# Nanobody variants against a Campylobacter Rrf2 regulator

The target was an Rrf2-family transcriptional regulator from Campylobacter, or possibly one domain of it.

Target sequence: MQVGIKFSLAVHIMLCVAYFREEKVTGDFVAASSGINPAIARKLISQLKNAALVLTTAGVGGITLARDARLITLLDIYEAVSEEDAMFRLHKGSPSACPVGGKIEAVLAPRFARIQNDFKKSLSSVSLADLLSDLG

Starting nanobody: EVQLVESGGGLVQPGGSLTLSCAASGFTIEFKQMAWYRQAPGKKRELVAGIAVDSSTFYMDSVKGRFTISRDNAKNSVYLQMNSLRAEDTAVYYCATSAAVRGSLKYVWGQGTLVTVSS

The predicted pose of the binder on its target:
Amino acid sequence: MQVGIKFSLAVHIMLCVAYFREEKVTGDFVAASSGINPAIARKLISQLKNAALVLTTAGVGGITLARDARLITLLDIYEAVSEEDAMFRLHKGSPSACPVGGKIEAVLAPRFARIQNDFKKSLSSVSLADLLSDLG
Amino acid sequence: EVQLVESGGGLVQPGGSLTLSCAASGFTIEFKQMAWYRQAPGKKRELVAGIAVDSSTFYMDSVKGRFTISRDNAKNSVYLQMNSLRAEDTAVYYCATSAAVRGSLKYVWGQGTLVTVSS
Repeated sequence: MQVGIKFSLAVHIMLCVAYFREEKVTGDFVAASSGINPAIARKLISQLKNAALVLTTAGVGGITLARDARLITLLDIYEAVSEEDAMFRLHKGSPSACPVGGKIEAVLAPRFARIQNDFKKSLSSVSLADLLSDLG
Repeated sequence: EVQLVESGGGLVQPGGSLTLSCAASGFTIEFKQMAWYRQAPGKKRELVAGIAVDSSTFYMDSVKGRFTISRDNAKNSVYLQMNSLRAEDTAVYYCATSAAVRGSLKYVWGQGTLVTVSS
């Protein structure tokens, strides 16, 4: 699975679960809808479950939302499938004696922090319910 | 420690008013949608009201026009103003949101505050 589409796939799965709430939504169903291998879908579903976004039943049971779609945001989904990494990471090992390398962390860190804060704010302003309405 | 603490519940006569408060600690509510739920005896827990990051709100139909949810990010708190209370509003009220607990994202609940509407 390409790392760059993991978030998009997770959102797609959440939309399937929310959209087809009156039907039994299985891992195989969401894999087919997303065009991905069922093993990849199961991993994403496990991450969503571990983040308290979906509920699953034992065996080949259905997947349901853990809470109202209006209370689930794109930030919740992003954080559920993120590999704990910040959006940007600073490289390590720059020589402290270098006029650029010795200062690079102090120059970049506060700007990256602001950008990451703005990113989180943007994601938190879009709910799963908003996306369901957009399908509409 | 990640915690939500509700307060303001009590006994009130029909038609009366109460204000519930929810104070968050161990995390900021700045990027969080916040919600009030309630659970009456013998009933499932149900969503009462929610407030988005941009302060837009939504309510269950039976409380629209009577209840108002609000947030104060500077105080890390959420409120529920309950007016024109009815007997059927009797329940334990819970504040809830998502938050990271020991590195895992969880849906976090307060202990609840009891609201009793009775003559």

The site on the target combined helices and loops. The loops supplied R67, D68, R70, L71, T73 and D85, while the helical residues included A51, L75, D76, E79, N117, K120, K121 and S124. Numbering runs sequentially along each chain and does not follow an antibody scheme.

All structures and binding outcomes here were computed, and none was measured. Each trial was built on and compared with the current lead, meaning the best design up to that point.

## CDR2 and CDR3 at the target's loops and helices

Trial 1 made F58E in CDR2, where the phenylalanine had rested against target R70 and L71. In the prediction, it left the binder holding the target far less tightly than the starting design. No reliable pose emerged, so new contacts could not be read. A charged carboxylate was presumably a poor substitute for a ring covering leucine and the hydrocarbon stem of arginine.

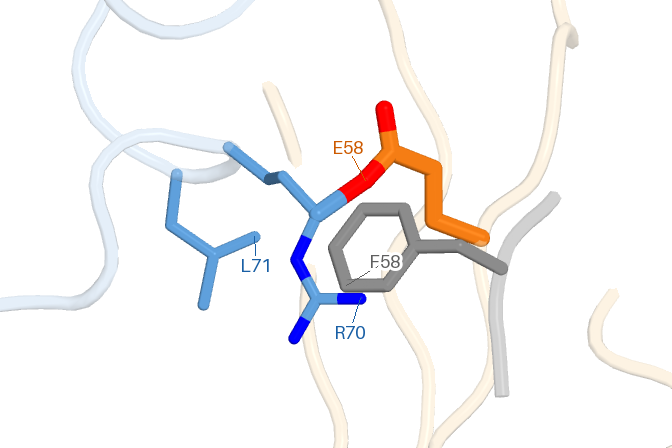
F58E beside target R70 and L71, with the old side chain gray, the new one orange and target residues blue. Dashes in these pictures mark polar contacts in a single prediction; the text follows the consensus of the predictions, so the two can differ.

Trial 2 made L105N in CDR3, replacing a leucine that lay against target A51 and D76. The computed result for binding was a large loss relative to the current lead. The binder's placement became uncertain. Asparagine is close to leucine in size but polar, which suggested that nonpolar surface mattered here.

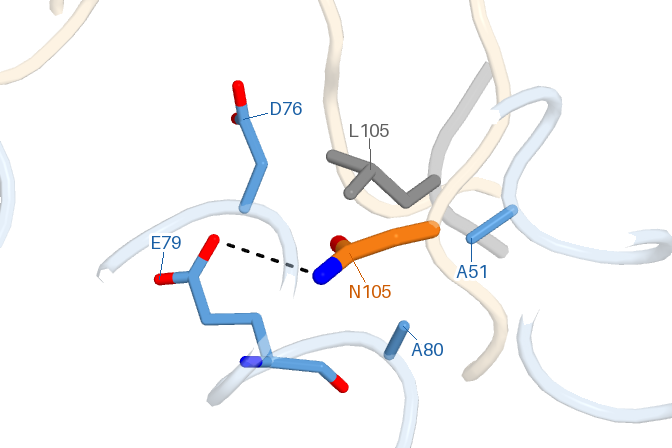
L105N with target A51, D76, E79 and A80.

Trial 3, V53G/L105Y, changed that same leucine along with the CDR2 valine touching target S124. The variant looked like a worse binder than the current lead in the model. The complex had no dependable arrangement, and this trial alone could not apportion the loss between the mutations.

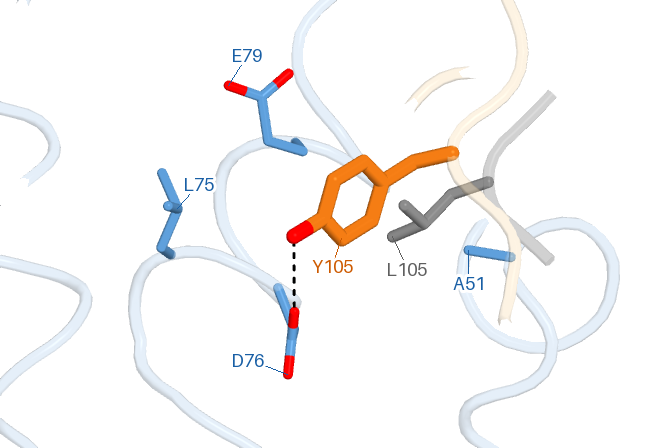
L105Y with target A51, L75, D76 and E79.

Trial 4 made A100R in CDR3, where alanine had no consistent contact with the target. Entry note: this variant was predicted to bind more tightly, and it became the current lead. The arginine formed a salt bridge with target D85 and a hydrogen bond to the backbone of target E79. A long, positive side chain apparently reached an acidic area that alanine could not.

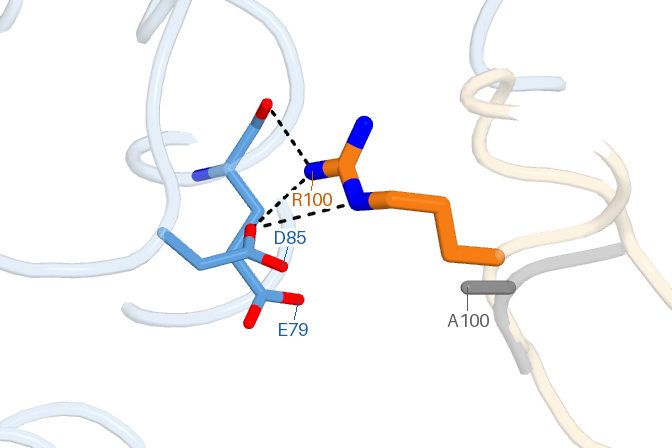
A100R with target E79 and D85.

Trial 5, V53S/F58D, replaced the valine on target S124 and the ring on target R70 and L71. I'd call the pair a heavy loser for predicted binding. The model did not settle on a pose. The result resembled that of F58E, consistent with an acid being unsuitable at binder position 58, although the serine may have contributed.

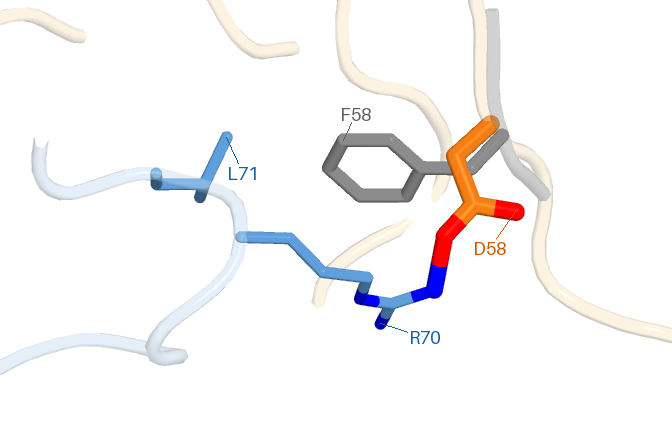
F58D with target R70 and L71.

## Around the acidic patch

Trial 6 made K32R in CDR1, where lysine had only grazed target E79. With this mutation, the binder was expected to bind far more readily, and the current lead now carried K32R/A100R. Binder R32 formed salt bridges with target D76 and E79, while binder R100 gained packing and a salt bridge with E79. Arginine's longer reach and broad charged group probably helped it engage both carboxylates.

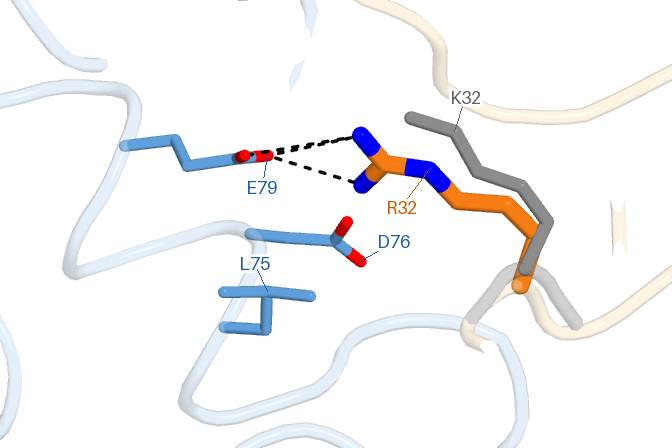
K32R with target L75, D76 and E79.

Trial 7, R100G, removed the CDR3 side chain that paired with target E79 and D85. By the prediction, this left the binder binding less tightly. Glycine made no lasting target contact, and binder L105 lost a contact with E79. Binder R102 picked up target S82 and the E83 backbone, and binder Y37 met target L71, but these gains seemingly could not replace the charge pairing.

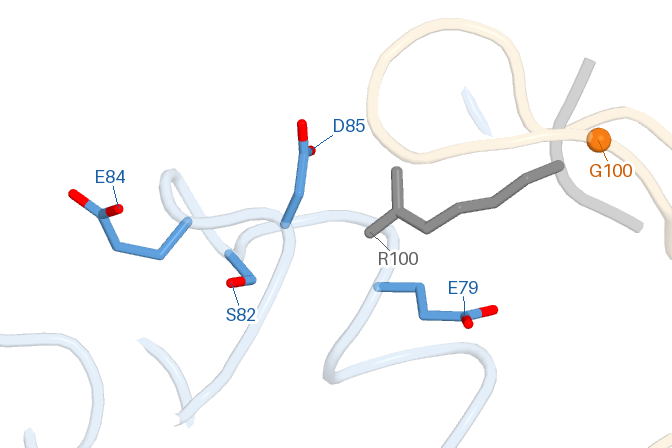
R100G with target E79, S82, E84 and D85.

## The helical surface around target K120 and S124

Trial 8 made F31L in CDR1, where the ring had lain across target N117, K120 and K121. Computed binding came out roughly at parity with the current lead, which kept F31. Leucine touched both lysines and target L75 in place of N117, while binder L105 lost target E79. Either hydrophobic side chain seemed able to cover the lysine stems.

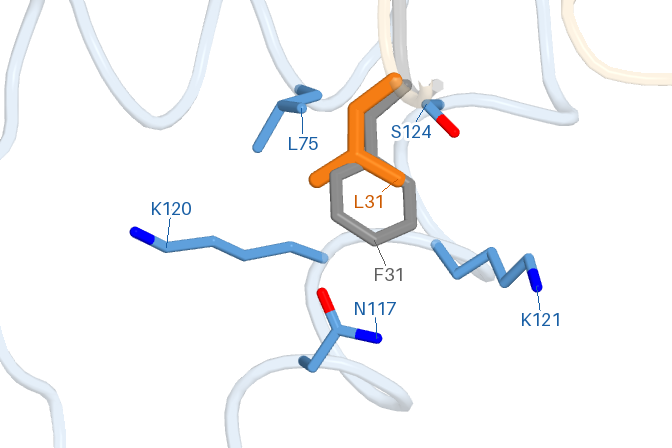
F31L with target L75, N117, K120, K121 and S124.

Trial 9 made V53G alone, at the CDR2 contact with target S124. The modelled variant looked like a worse binder than the current lead. Glycine kept no regular hold on the target. The lost packing was a likely cause, perhaps along with a more flexible loop.

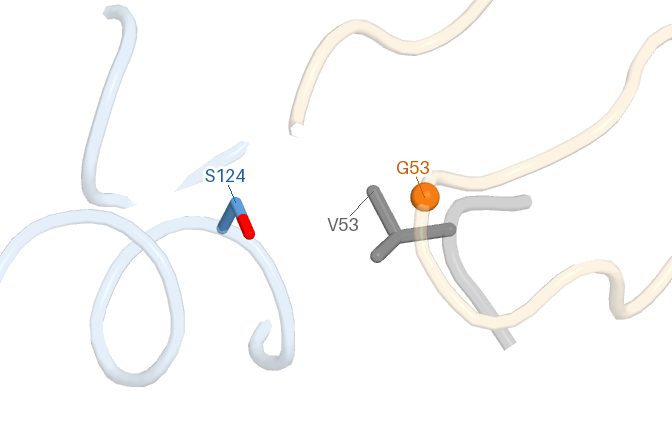
V53G with target S124.

## The surface from target L71 to D85

Trial 10 made A35Y in CDR1, where the alanine methyl sat against target L71. Entry note: the variant was predicted to bind far less tightly than the current lead. It gave no trustworthy pose. The simplest inference was that a tyrosine ring did not fit in the space around that methyl.

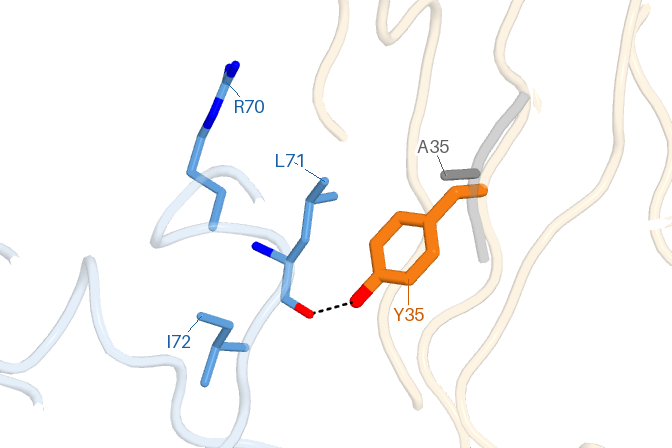
A35Y with target R70, L71 and I72.

Trial 11 made L105Y alone, replacing a leucine that in this lead touched target A51, D76 and E79. I'd call it a loser for computed binding. Tyrosine kept those partners and hydrogen-bonded to D76, but binder R32 lost its salt bridges and binder R100 stopped packing against E79. The larger residue may have won its hydrogen bond at the expense of more valuable neighbouring interactions.

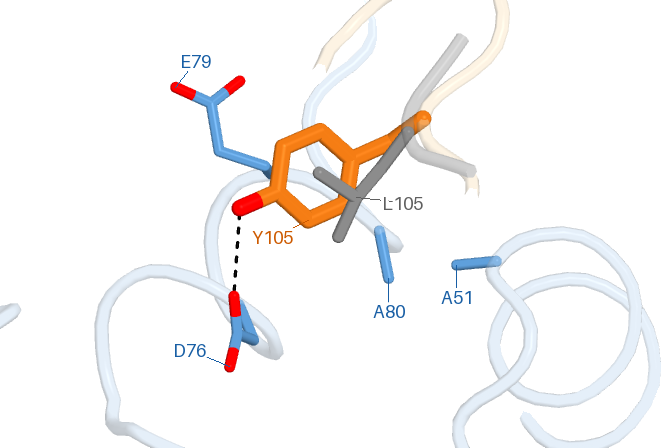
L105Y with target A51, D76, E79 and A80.

Trial 12, Q33P/R100K, changed a CDR1 glutamine lying on target L71 and T73 and the arginine paired with target E79 and D85. The binder was now expected to bind more readily, and the current lead became K32R/Q33P/A100K. Proline kept the glutamine's packing partners, while lysine lay against E79 and retained the salt bridge to D85.

Position 100 no longer formed a salt bridge or hydrogen bond with E79, binder L105 also lost that residue, and binder S98 lost its hydrogen bond to target D76. These contacts did not explain the gain. Proline might have stiffened CDR1, but neither mutation was tested alone.

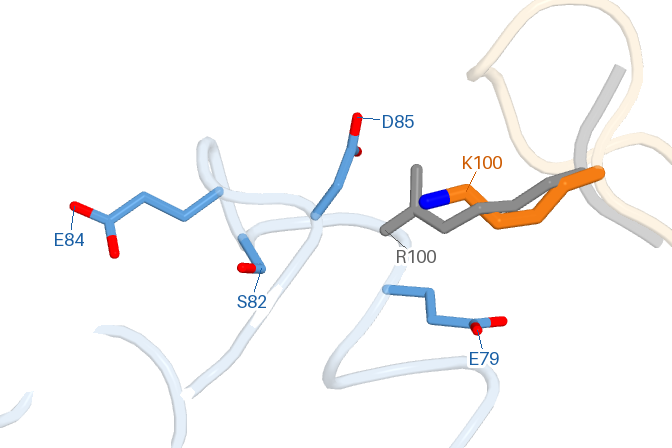
R100K with target E79, S82, E84 and D85.

Trial 13 applied F58E to this lead, again replacing the ring on target R70 and L71. It left the binder with weaker predicted binding. Glutamate touched R70 and formed a salt bridge with it, but gave up L71. Binder A35 also lost L71 and framework L47 lost target D68, while binder F31 gained target L75. The charge pair was apparently worth less than the hydrophobic cover over L71.

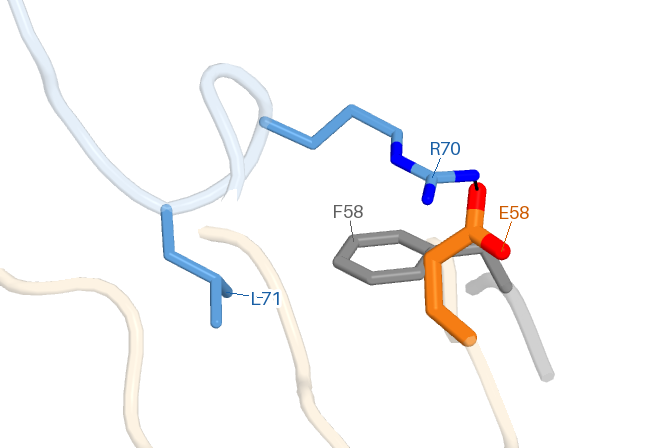
F58E with target R70 and L71.

Trial 14, A35L, replaced the alanine facing target L71. The computed result for binding was a loss relative to the current lead. Leucine still touched L71, but binder L47 lost target D68 and L71, and binder S98 lost a hydrogen bond to target R67. Binder F31 gained target L75 and S124, and binder L105 regained target E79. As with tyrosine, added bulk probably disturbed how the surrounding residues sat.

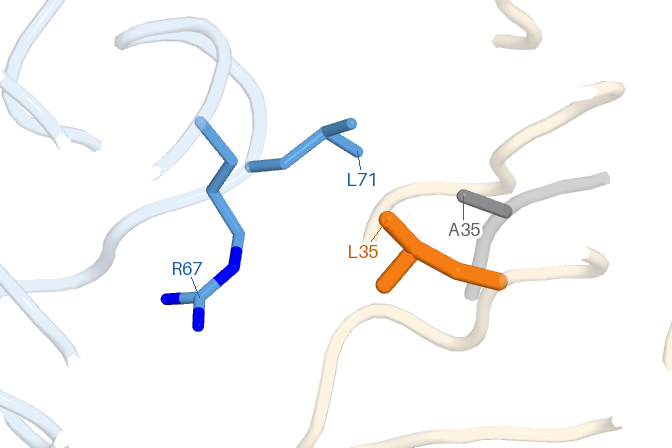
A35L with target R67 and L71.

## Opposite target R67, D76 and E79

Trial 15, R32K/Y107F, changed the arginine bridging target D76 and E79 and the CDR3 tyrosine resting on target R67. The variant looked like a far worse binder than the current lead in the prediction. Yet lysine kept the salt bridges and phenylalanine still met R67, so the contacts offered no explanation. Trial 6 had favored arginine over lysine in an earlier lead, but a cost from losing the tyrosine hydroxyl could not be excluded.

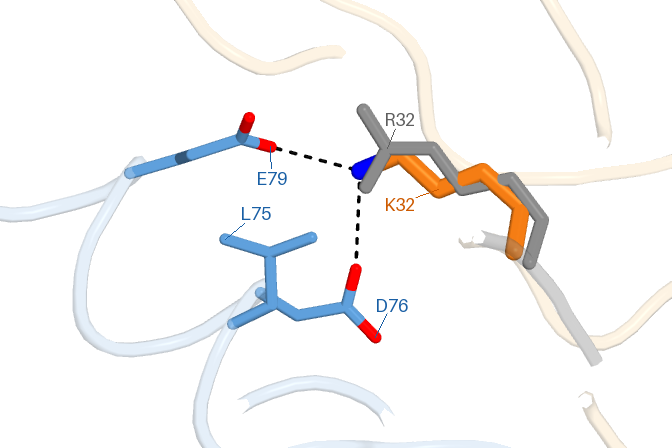
R32K with target L75, D76 and E79.

Trial 16, R32L, put leucine in place of the arginine paired with target D76 and E79. Entry note: this variant was computed to bind less tightly than the current lead. Leucine found no stable partner, and binder S98 switched its hydrogen bond from target R67 to D76. A shorter, uncharged side chain presumably had little to offer the acids.

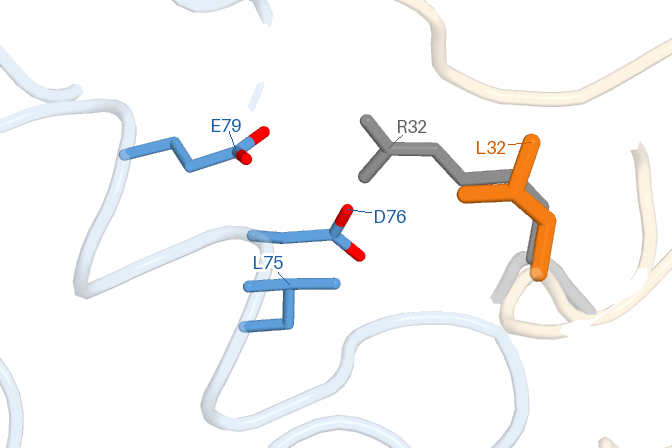
R32L with target L75, D76 and E79.

Trial 17, R32I, put isoleucine at the same contact with target D76 and E79. I'd call it a loser for predicted binding, and the current lead stood. Isoleucine likewise made no sustained target contact, supporting the inference that this position depended on reach and positive charge.

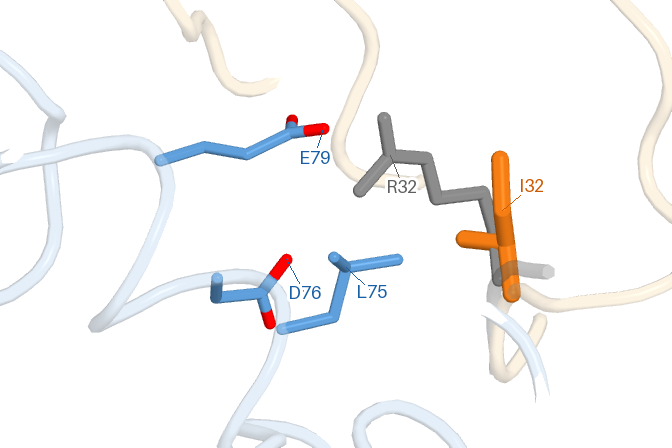
R32I with target L75, D76 and E79.

## The whole interface

The best design overall was the trial 12 variant, K32R/Q33P/A100K relative to the start. It was predicted to bind far better than the starting design, and its interface was modelled with confidence.

Final nanobody: EVQLVESGGGLVQPGGSLTLSCAASGFTIEFRPMAWYRQAPGKKRELVAGIAVDSSTFYMDSVKGRFTISRDNAKNSVYLQMNSLRAEDTAVYYCATSAKVRGSLKYVWGQGTLVTVSS

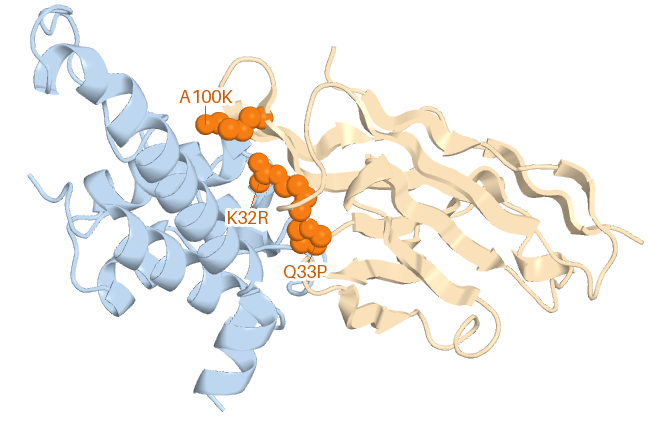
The final complex, with the target pale blue, the binder pale orange and side chains that differ from the start as orange spheres.

Against the target's acidic patch of D76, E79 and D85, the predictions favored long, positive side chains. Arginine was the best residue tried at binder position 32. At position 100, arginine outranked alanine and glycine, and lysine served in the best design, though it was only tested together with P33.

Around target L71, they favored close hydrophobic packing from the binder: phenylalanine at 58 and a small alanine at 35, with P33 and framework L47 alongside. Elsewhere on the binder, leucine suited 105 better than asparagine or tyrosine, valine suited 53 better than glycine, and 31 accepted phenylalanine or leucine. Binder S98 and Y107 met target R67, but neither was varied alone.

The changes to avoid, by these predictions, were acids at binder position 58, bulk at 35, aliphatic residues at 32, glycine at 53 or 100, and the pair R32K/Y107F. An added hydrogen bond or salt bridge was not enough to justify a mutation, since L105Y and F58E each made one, lost neighbouring contacts and lowered predicted binding.